The starting design is a 123-residue nanobody set against the tRNA-binding domain of the phenylalanine–tRNA ligase beta subunit from Thermotoga maritima.

Target sequence: FNVSGEIITARVIERFDHPASEKLIVCKVDTGKRIYTVITADKTVNEGDYVILALEGATLNNGLKIEPREFKGVISEGMLCSLEELGLEEKSDRVYRFPDPVELGVNVV

Starting nanobody: DVQLVESGGGLVQAGGSLRLSCAASGFTFSDHDMYWGRQAPGKGREWVSGINPSGSKTYYASSVKGRFTISRDNAKNTLYLQMNNLKPEDTALYYCATDDDSEFHPNGWKEYWGQGTQVTVSS

Computed backbone of the complex, before any changes:
Amino acid sequence: FNVSGEIITARVIERFDHPASEKLIVCKVDTGKRIYTVITADKTVNEGDYVILALEGATLNNGLKIEPREFKGVISEGMLCSLEELGLEEKSDRVYRFPDPVELGVNVV
Amino acid sequence: DVQLVESGGGLVQAGGSLRLSCAASGFTFSDHDMYWGRQAPGKGREWVSGINPSGSKTYYASSVKGRFTISRDNAKNTLYLQMNNLKPEDTALYYCATDDDSEFHPNGWKEYWGQGTQVTVSS
Repeated sequence: FNVSGEIITARVIERFDHPASEKLIVCKVDTGKRIYTVITADKTVNEGDYVILALEGATLNNGLKIEPREFKGVISEGMLCSLEELGLEEKSDRVYRFPDPVELGVNVV
Repeated sequence: DVQLVESGGGLVQAGGSLRLSCAASGFTFSDHDMYWGRQAPGKGREWVSGINPSGSKTYYASSVKGRFTISRDNAKNTLYLQMNNLKPEDTALYYCATDDDSEFHPNGWKEYWGQGTQVTVSS
């Protein structure tokens, strides 16, 4: 597998439109230990969703290493993964959401 | 091909003004958000200002608000940044940017950036 690092279960507890982009949302994402600010282009992500959060230092299937990034004035502290980034699908166009609640902060790799 | 070409940089004394221009091609300019960013020596790139497609909404980093004005001319495919009351800390390479939204992807969003124009503010 080419996926490594801190890639954990989390829950979206707030979502807001990005203040400087109509195409992005800002999510507050709870890992059970800390709340992270994470930006995504997937506007179907909503409060209460259980998601997979890749944190700083994680390497995803496409070789991308996760670092904090500034997107139009807001720092994103991680990435909400799709199944494509985890190597579980060839192509995905949505952030993955667990169908049922899961324990937070559990490494999924 | 998306091309963004900045101009209008230079050396200016503190308190002075410059107007940056960005000539855009290779995409439908009037459909895109546009941004200015800057990078000071030895530091990461910092978002400075943004403007929506119509020009009706403008956004500024707190460090430049009230001093800088972003605008666009959709007939000329040109983005502008009027910089007034310049300070030495505004010294940076200034970049024009837009998003690649030709294909939706939740985490595959790309930005296009120009080569930059140098602004140097002497005290």

Residues are numbered sequentially along each chain, not by an antibody scheme, and all substitutions are in the binder. Every structure and change in binding described here is a prediction, with no measurement behind it.

The binder's CDR3 loop makes most of the contacts. Its Phe104 and Pro106 lie against the target around Ala41 and Asp93, while its Asp99, Asp101, Glu103 and Glu111 form salt bridges with target Lys72, Lys23, Lys91 and Arg69, respectively. Binder Tyr35, Trp47, Lys57 and Tyr59 meet the target loops around Ala20 and Lys72.

## Trial 1: Y35R

Tyr35 in CDR1 rests against target Lys72. What does Y35R do?

Predicted affinity falls, and the tyrosine stays. The variant cannot be placed reliably, but a positive arginine beside a target lysine would plausibly be repelled.

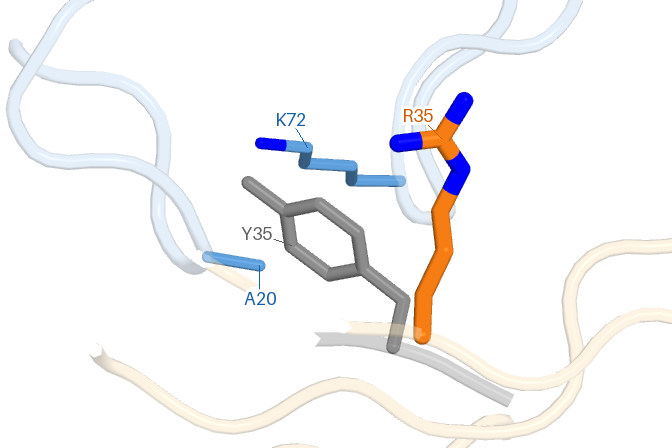
Y35R near target Ala20 and Lys72, with the old side chain gray, the new one orange and target residues blue. Dashes in these pictures mark polar contacts in a single prediction; the text counts only contacts that most of the models share.

## Trial 2: P106K

Pro106 in CDR3 hydrogen-bonds through its backbone to target Thr40 and Ala41 and lies against Asp93 and Arg94. How does P106K fare?

Predicted binding is about the same, and the substitution is not kept. The lysine only grazes target Glu84 and Glu85. Attraction to these acids may offset the lost proline contacts.

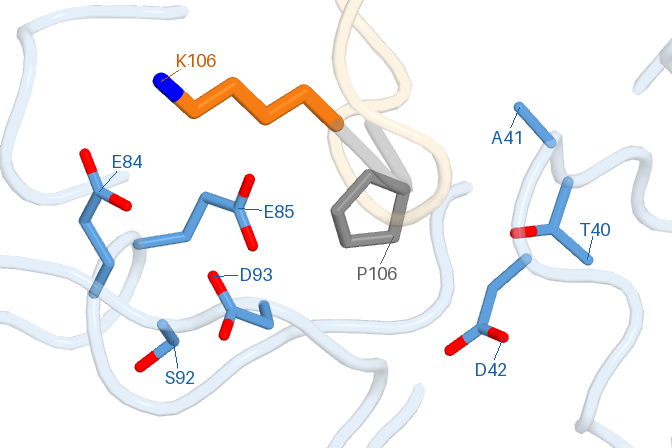
P106K among target Thr40, Ala41, Glu84, Glu85 and Asp93.

## Trial 3: D33P

Asp33 in CDR1 just brushes target Ser21 and Glu22. Does D33P make a difference?

The calculation disfavors it and yields no dependable pose. Such light contacts do not explain the loss; proline may instead distort the binder's backbone.

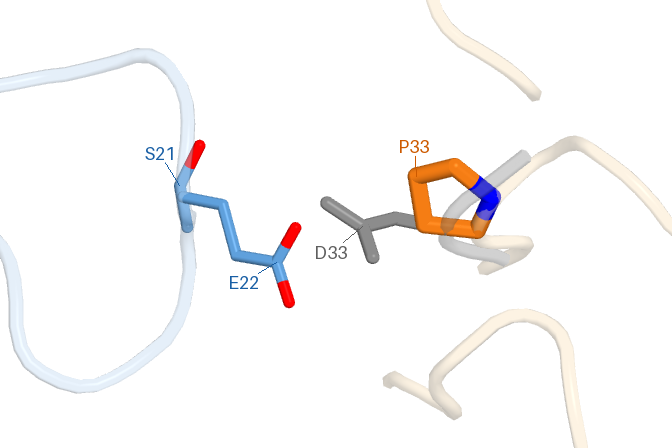
D33P beside target Ser21 and Glu22.

## Trial 4: Y59K+P106K

Tyr59 in CDR2 covers target Pro19 and Ala20, while binder Pro106 meets target Thr40, Ala41, Asp93 and Arg94. What follows from Y59K+P106K?

The pair is predicted to weaken binding, and its contacts are uncertain. Since P106K alone changes little, suspicion falls on losing the ring at 59, although Y59K is not tested separately.

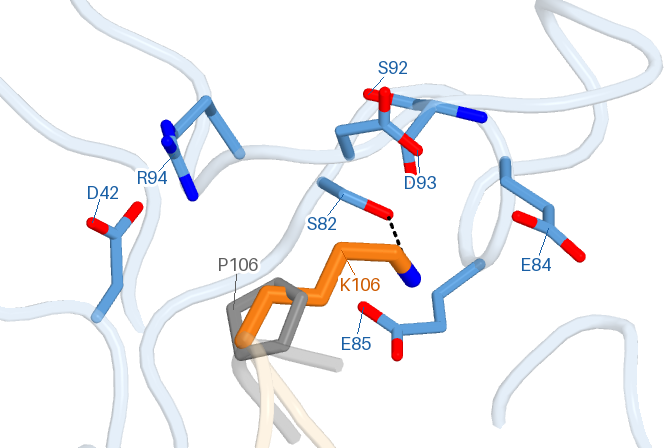
The P106K substitution of this pair, near target Asp42, Glu84, Glu85 and Asp93.

## Trial 5: D99P+E103D

In CDR3, Asp99 pairs with target Lys72, and Glu103 with target Lys91. How does D99P+E103D compare?

It ranks worse, with no trustworthy structure to inspect. Proline removes a charge and constrains the loop, while aspartate shortens an acid's reach, so either could be responsible.

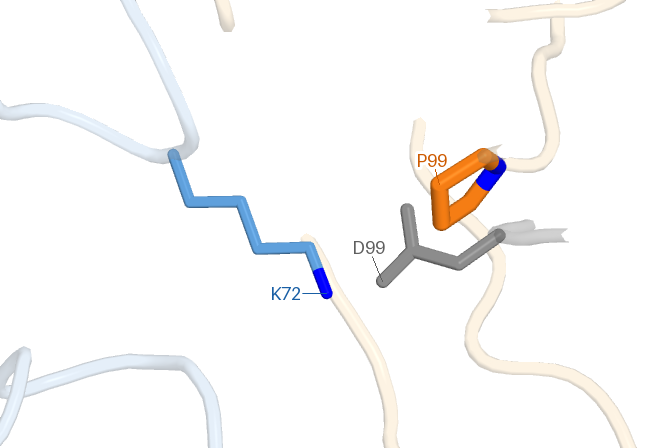
D99P next to target Lys72.

## Trial 6: Y59V+P106H

Binder Tyr59 still sits on target Pro19 and Ala20, and binder Pro106 still bonds to target Thr40 and Ala41. What happens with Y59V+P106H?

Predicted affinity falls, leaving the start as the best design so far. The variant's placement is unreliable. Valine may cover too little surface or histidine may fit poorly, but their effects cannot be separated.

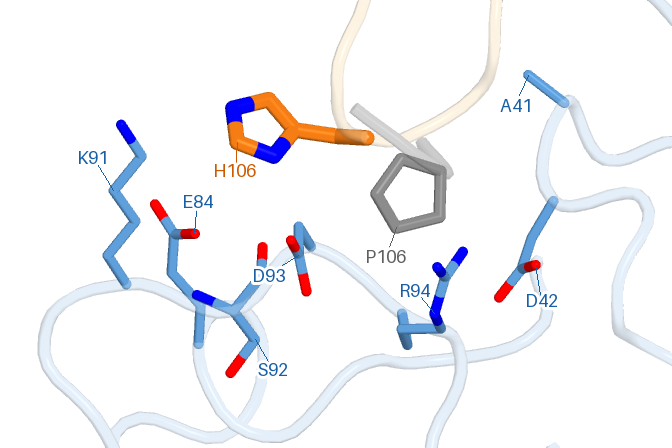
P106H, with the variant laid onto the earlier pose, near target Ala41, Asp42, Asp93 and Arg94.

## Trial 7: H105N

His105 in CDR3 hydrogen-bonds to target Glu84. What is the effect of H105N?

Predicted affinity rises sharply, and this becomes the best design so far. Asn105 bonds to target Glu85 and nestles against Met79. Binder Pro106 gains contact with target Leu24 and Thr40, and binder Phe104 trades packing on target Ala41 for Arg94, though binder Trp109 leaves target Phe71. The smaller side chain probably lets the whole loop seat better.

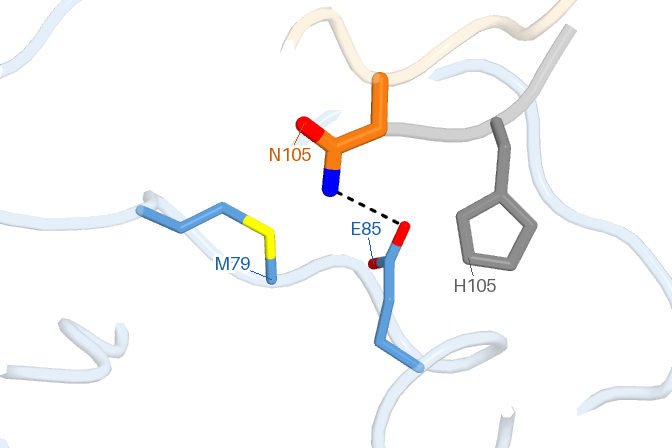
H105N by target Met79 and Glu85, with the old binder laid onto the new pose.

## Trial 8: N107Y

Asn107 in CDR3 now touches target Met79 and makes a backbone hydrogen bond to Arg69. What does N107Y bring?

The ranking hardly moves, so asparagine stays. The ring reaches target Arg69, Phe71, Ser76, Gly78 and Met79, with new hydrogen bonds to Ser76 and the Gly78 backbone. A salt bridge between binder Asp33 and target Lys72 disappears, but the contacts do not clearly explain the flat result.

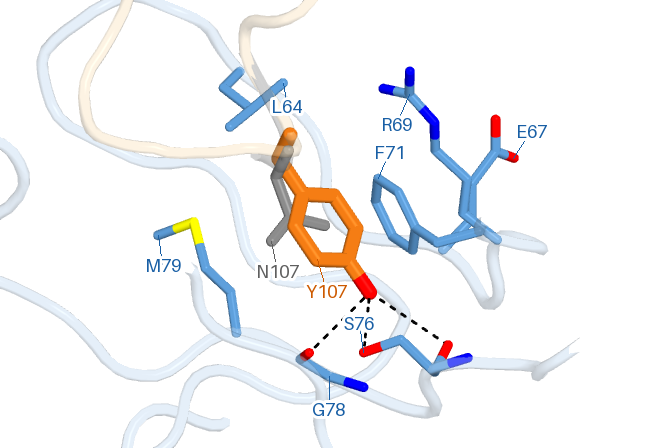
N107Y among target Arg69, Phe71, Ser76, Gly78 and Met79.

## Trial 9: Y59R

The ring of binder Tyr59 lies over target Pro19 and Ala20. How does Y59R rank?

It ranks far worse. Arginine keeps the contact with target Ala20 but loses Pro19, and the bridge from binder Asp33 to target Lys72 also goes. This small nonpolar patch seems to suit a flat ring better than a flexible, charged chain.

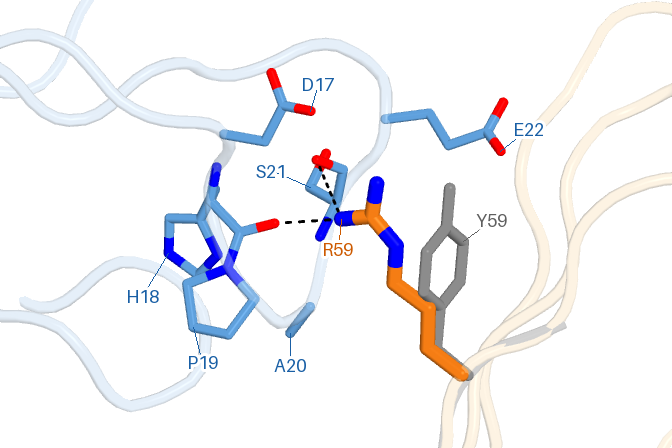
Y59R near target Pro19, Ala20 and Glu22, with the old binder laid onto the new pose.

## Trial 10: Y59W

With binder Tyr59 again on target Pro19 and Ala20, what does Y59W change?

Predicted binding holds level, and tyrosine is retained. Tryptophan spreads across target Ala20, Ser21 and Glu22 and hydrogen-bonds to the Pro19 backbone. Set beside the lysine, valine and arginine variants, this suggests a preference for an aromatic residue.

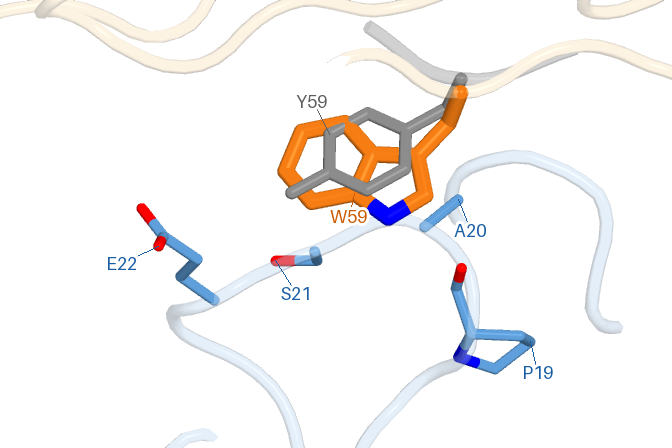
Y59W against target Pro19, Ala20, Ser21 and Glu22.

## Trial 11: E103S+N107Y

Binder Glu103 has no lasting target contact at this stage, and binder Asn107 meets target Arg69 and Met79. What comes of E103S+N107Y?

The pair is predicted to strengthen binding, and both substitutions are carried forward. Ser103 merely skims target Ala41. Tyr107 fits among target Ile66, Arg69, Phe71 and Met79 and bonds to the backbones of Glu67, Ser76 and Gly78. Binder Phe104 gains backbone bonds to target Thr40 and Ala41, while binder Asp33 and Trp109 lose links to target Lys72 and Arg69.

Because N107Y alone changes little, serine appears to contribute, perhaps by letting the loop settle. Whether it would help without the tyrosine is untested.

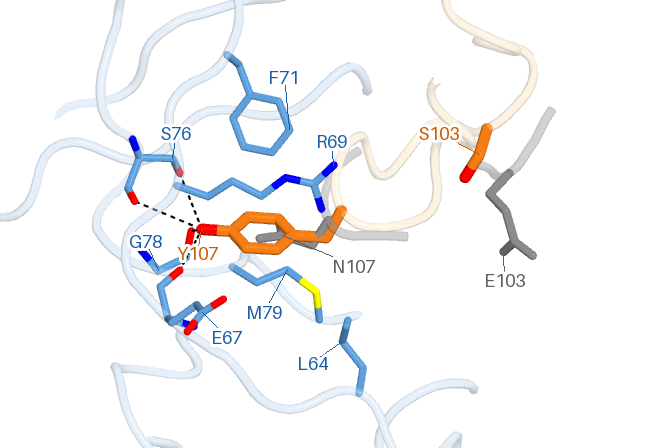
E103S+N107Y, shown with target Glu67, Arg69, Phe71, Ser76 and Met79.

## Trial 12: F104Y

Binder Phe104 bonds through its backbone to target Thr40, Ala41 and Asp42, and packs among Asp42, Ser82, Asp93, Arg94 and Val95. Does F104Y alter the prediction?

There is no appreciable change, and phenylalanine remains. Tyrosine preserves those contacts and adds hydrogen bonds to target Ser82 and Glu85, while binder Tyr107 loses one to target Ser76. The new bonds may only repay the cost of taking the hydroxyl out of water.

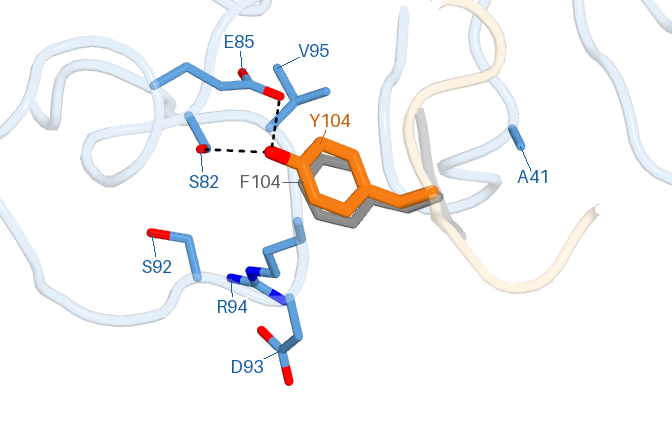
F104Y among target Ser82, Glu85, Asp93, Arg94 and Val95.

## Trial 13: Y107N+K110R

Binder Tyr107 occupies the site lined by target Ile66, Phe71 and Met79, whereas Lys110 in CDR3 has no regular partner. Where does Y107N+K110R land?

It is disfavored by the calculation. Asn107 retains only target Met79 and the backbone bond to Arg69, and binder Arg110 finds no stable contact. Losing the ring is the likelier cause, although the pair does not isolate it.

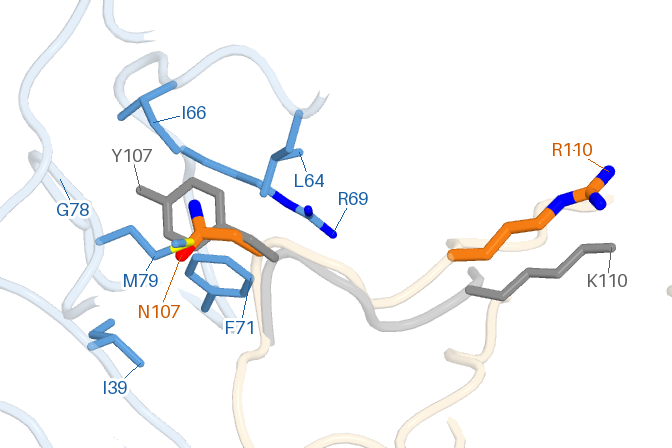
Y107N+K110R, shown with target Ile66, Arg69, Phe71 and Met79.

## Trial 14: D99E+F104M

Binder Asp99 pairs with target Lys72, and the ring of binder Phe104 meets target Asp42, Ser82 and Asp93 through Val95. What does D99E+F104M do?

Predicted affinity is essentially unchanged, and neither substitution is kept. Glu99 maintains the salt bridge. Met104 packs only against target Ala41 and Asp42 but keeps the backbone bonds, which may matter more here than the ring does.

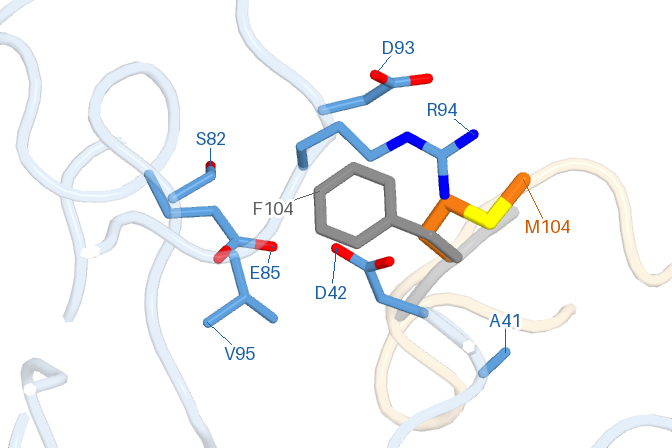
F104M near target Ala41, Asp42, Asp93 and Arg94.

## Trial 15: G108R

Gly108 in CDR3 makes no consistent contact with the target. How does G108R fare?

The calculation favors it, and it joins the best design so far. Arg108 forms salt bridges with target Glu84 and Glu85. The gain probably comes from a long, positive side chain reaching this acidic helix without displacing other contacts.

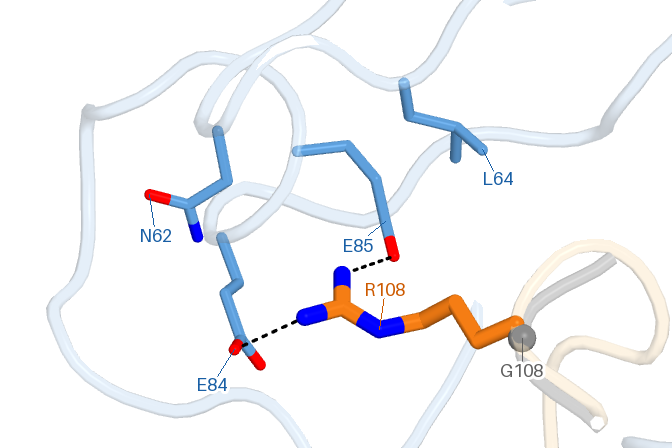
G108R beside target Asn62, Leu64, Glu84 and Glu85.

## Trial 16: F104Y+E111D

Binder Phe104 sits by target Asp42, Ser82 and Arg94, and Glu111 in CDR3 pairs with target Arg69. What results from F104Y+E111D?

The variant ranks worse. Tyr104 again bonds to target Ser82 and Glu85, binder Tyr107 again loses a bond to target Ser76, and Asp111 keeps the salt bridge. F104Y is neutral on the earlier design, so the shorter acid may be at fault, though the contacts do not show why.

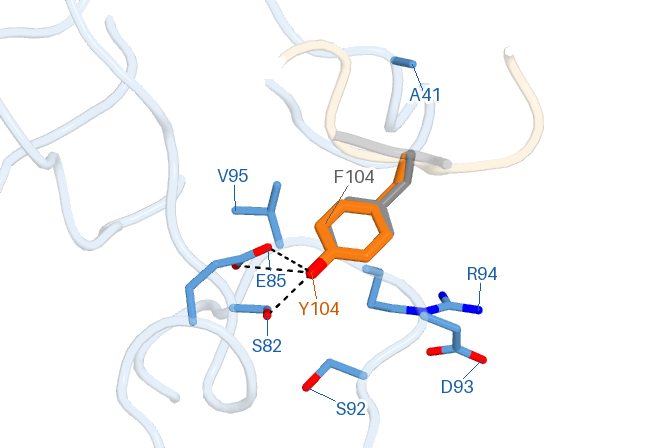
The F104Y substitution of this pair, near target Ser82, Glu85 and Arg94.

## Trial 17: Y107K+R108Y

Binder Tyr107 lies against target Phe71, Met79 and their neighbors, while binder Arg108 bridges target Glu84 and Glu85. How does Y107K+R108Y compare?

Binding is predicted to weaken. Lys107 holds on to target Glu67, Arg69 and Met79 but gives up most of the ring's packing. Tyr108 touches target Leu64 and hydrogen-bonds to Asn62 and Glu85, while binder Asn105 loses its bond to that glutamate. These new contacts apparently cannot replace the lost packing and salt bridges.

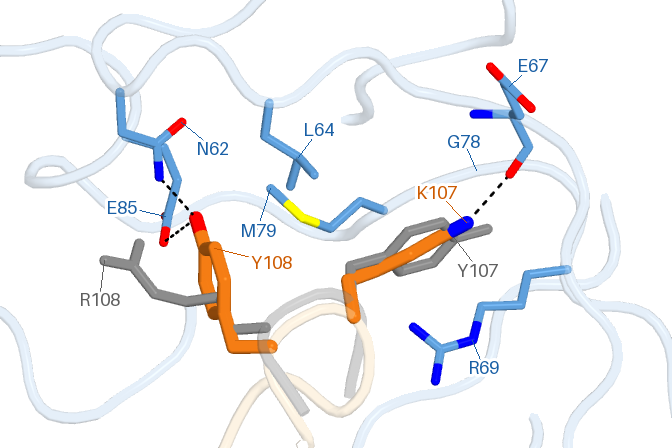
Y107K+R108Y among target Asn62, Leu64, Glu67, Met79 and Glu85.

## Trial 18: D99F+R108A

Binder Asp99 pairs with target Lys72, and binder Arg108 with target Glu84 and Glu85. What is the effect of D99F+R108A?

Predicted affinity falls steeply. Phe99 leans on target Lys72, and Ala108 has no steady partner. Binder Tyr35, Asn52 and Glu111 also lose contacts with target Lys72, Glu22 and Arg69, respectively, although binder Asp33 regains its bridge to the lysine. Removing both charges seems to unsettle the wider interface, with neither substitution's share known.

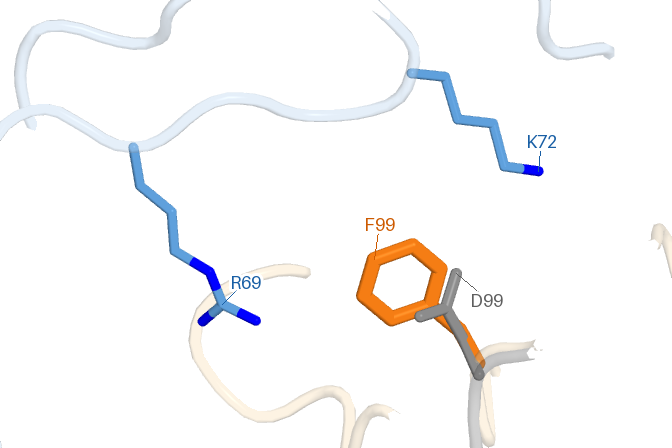
D99F near target Arg69 and Lys72.

## What the target wants

The best design overall is that of trial 15, E103S+H105N+N107Y+G108R. It ranks far better than the start, and its interface is predicted with confidence.

Final nanobody: DVQLVESGGGLVQAGGSLRLSCAASGFTFSDHDMYWGRQAPGKGREWVSGINPSGSKTYYASSVKGRFTISRDNAKNTLYLQMNNLKPEDTALYYCATDDDSSFNPYRWKEYWGQGTQVTVSS

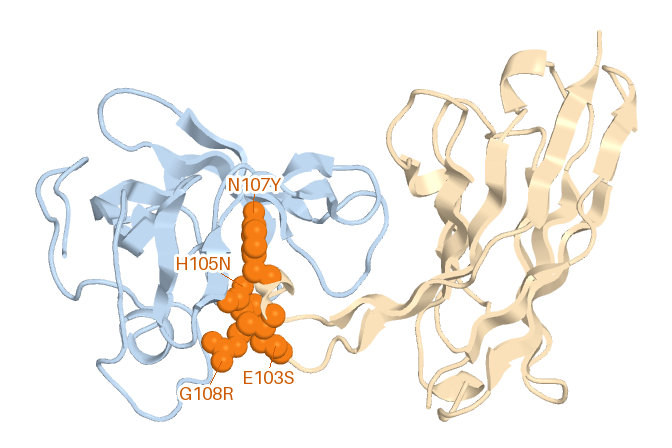
The whole final complex, with the target pale blue, the binder pale orange and side chains that differ from the start as orange spheres.

The predictions favor an interface carried by binder positions 104 to 108. Position 104 supplies backbone bonds to target Thr40 through Asp42 and appears to accept several large side chains. A compact, polar Asn105 meets target Met79 and Glu85, next to the nonpolar packing of binder Pro106. Tyrosine at 107, accompanied by a small serine at 103, fills the site by target Phe71, and arginine at 108 complements target Glu84 and Glu85.

Around this core, the predictions favor aromatic residues at binder 35 and 59, an acid at 99 facing target Lys72, and probably the longer glutamate at 111 facing target Arg69. They disfavor arginine at 35 or 59, proline at 33, and the combinations that remove the acid at 99, the ring at 107 or the positive charge at 108.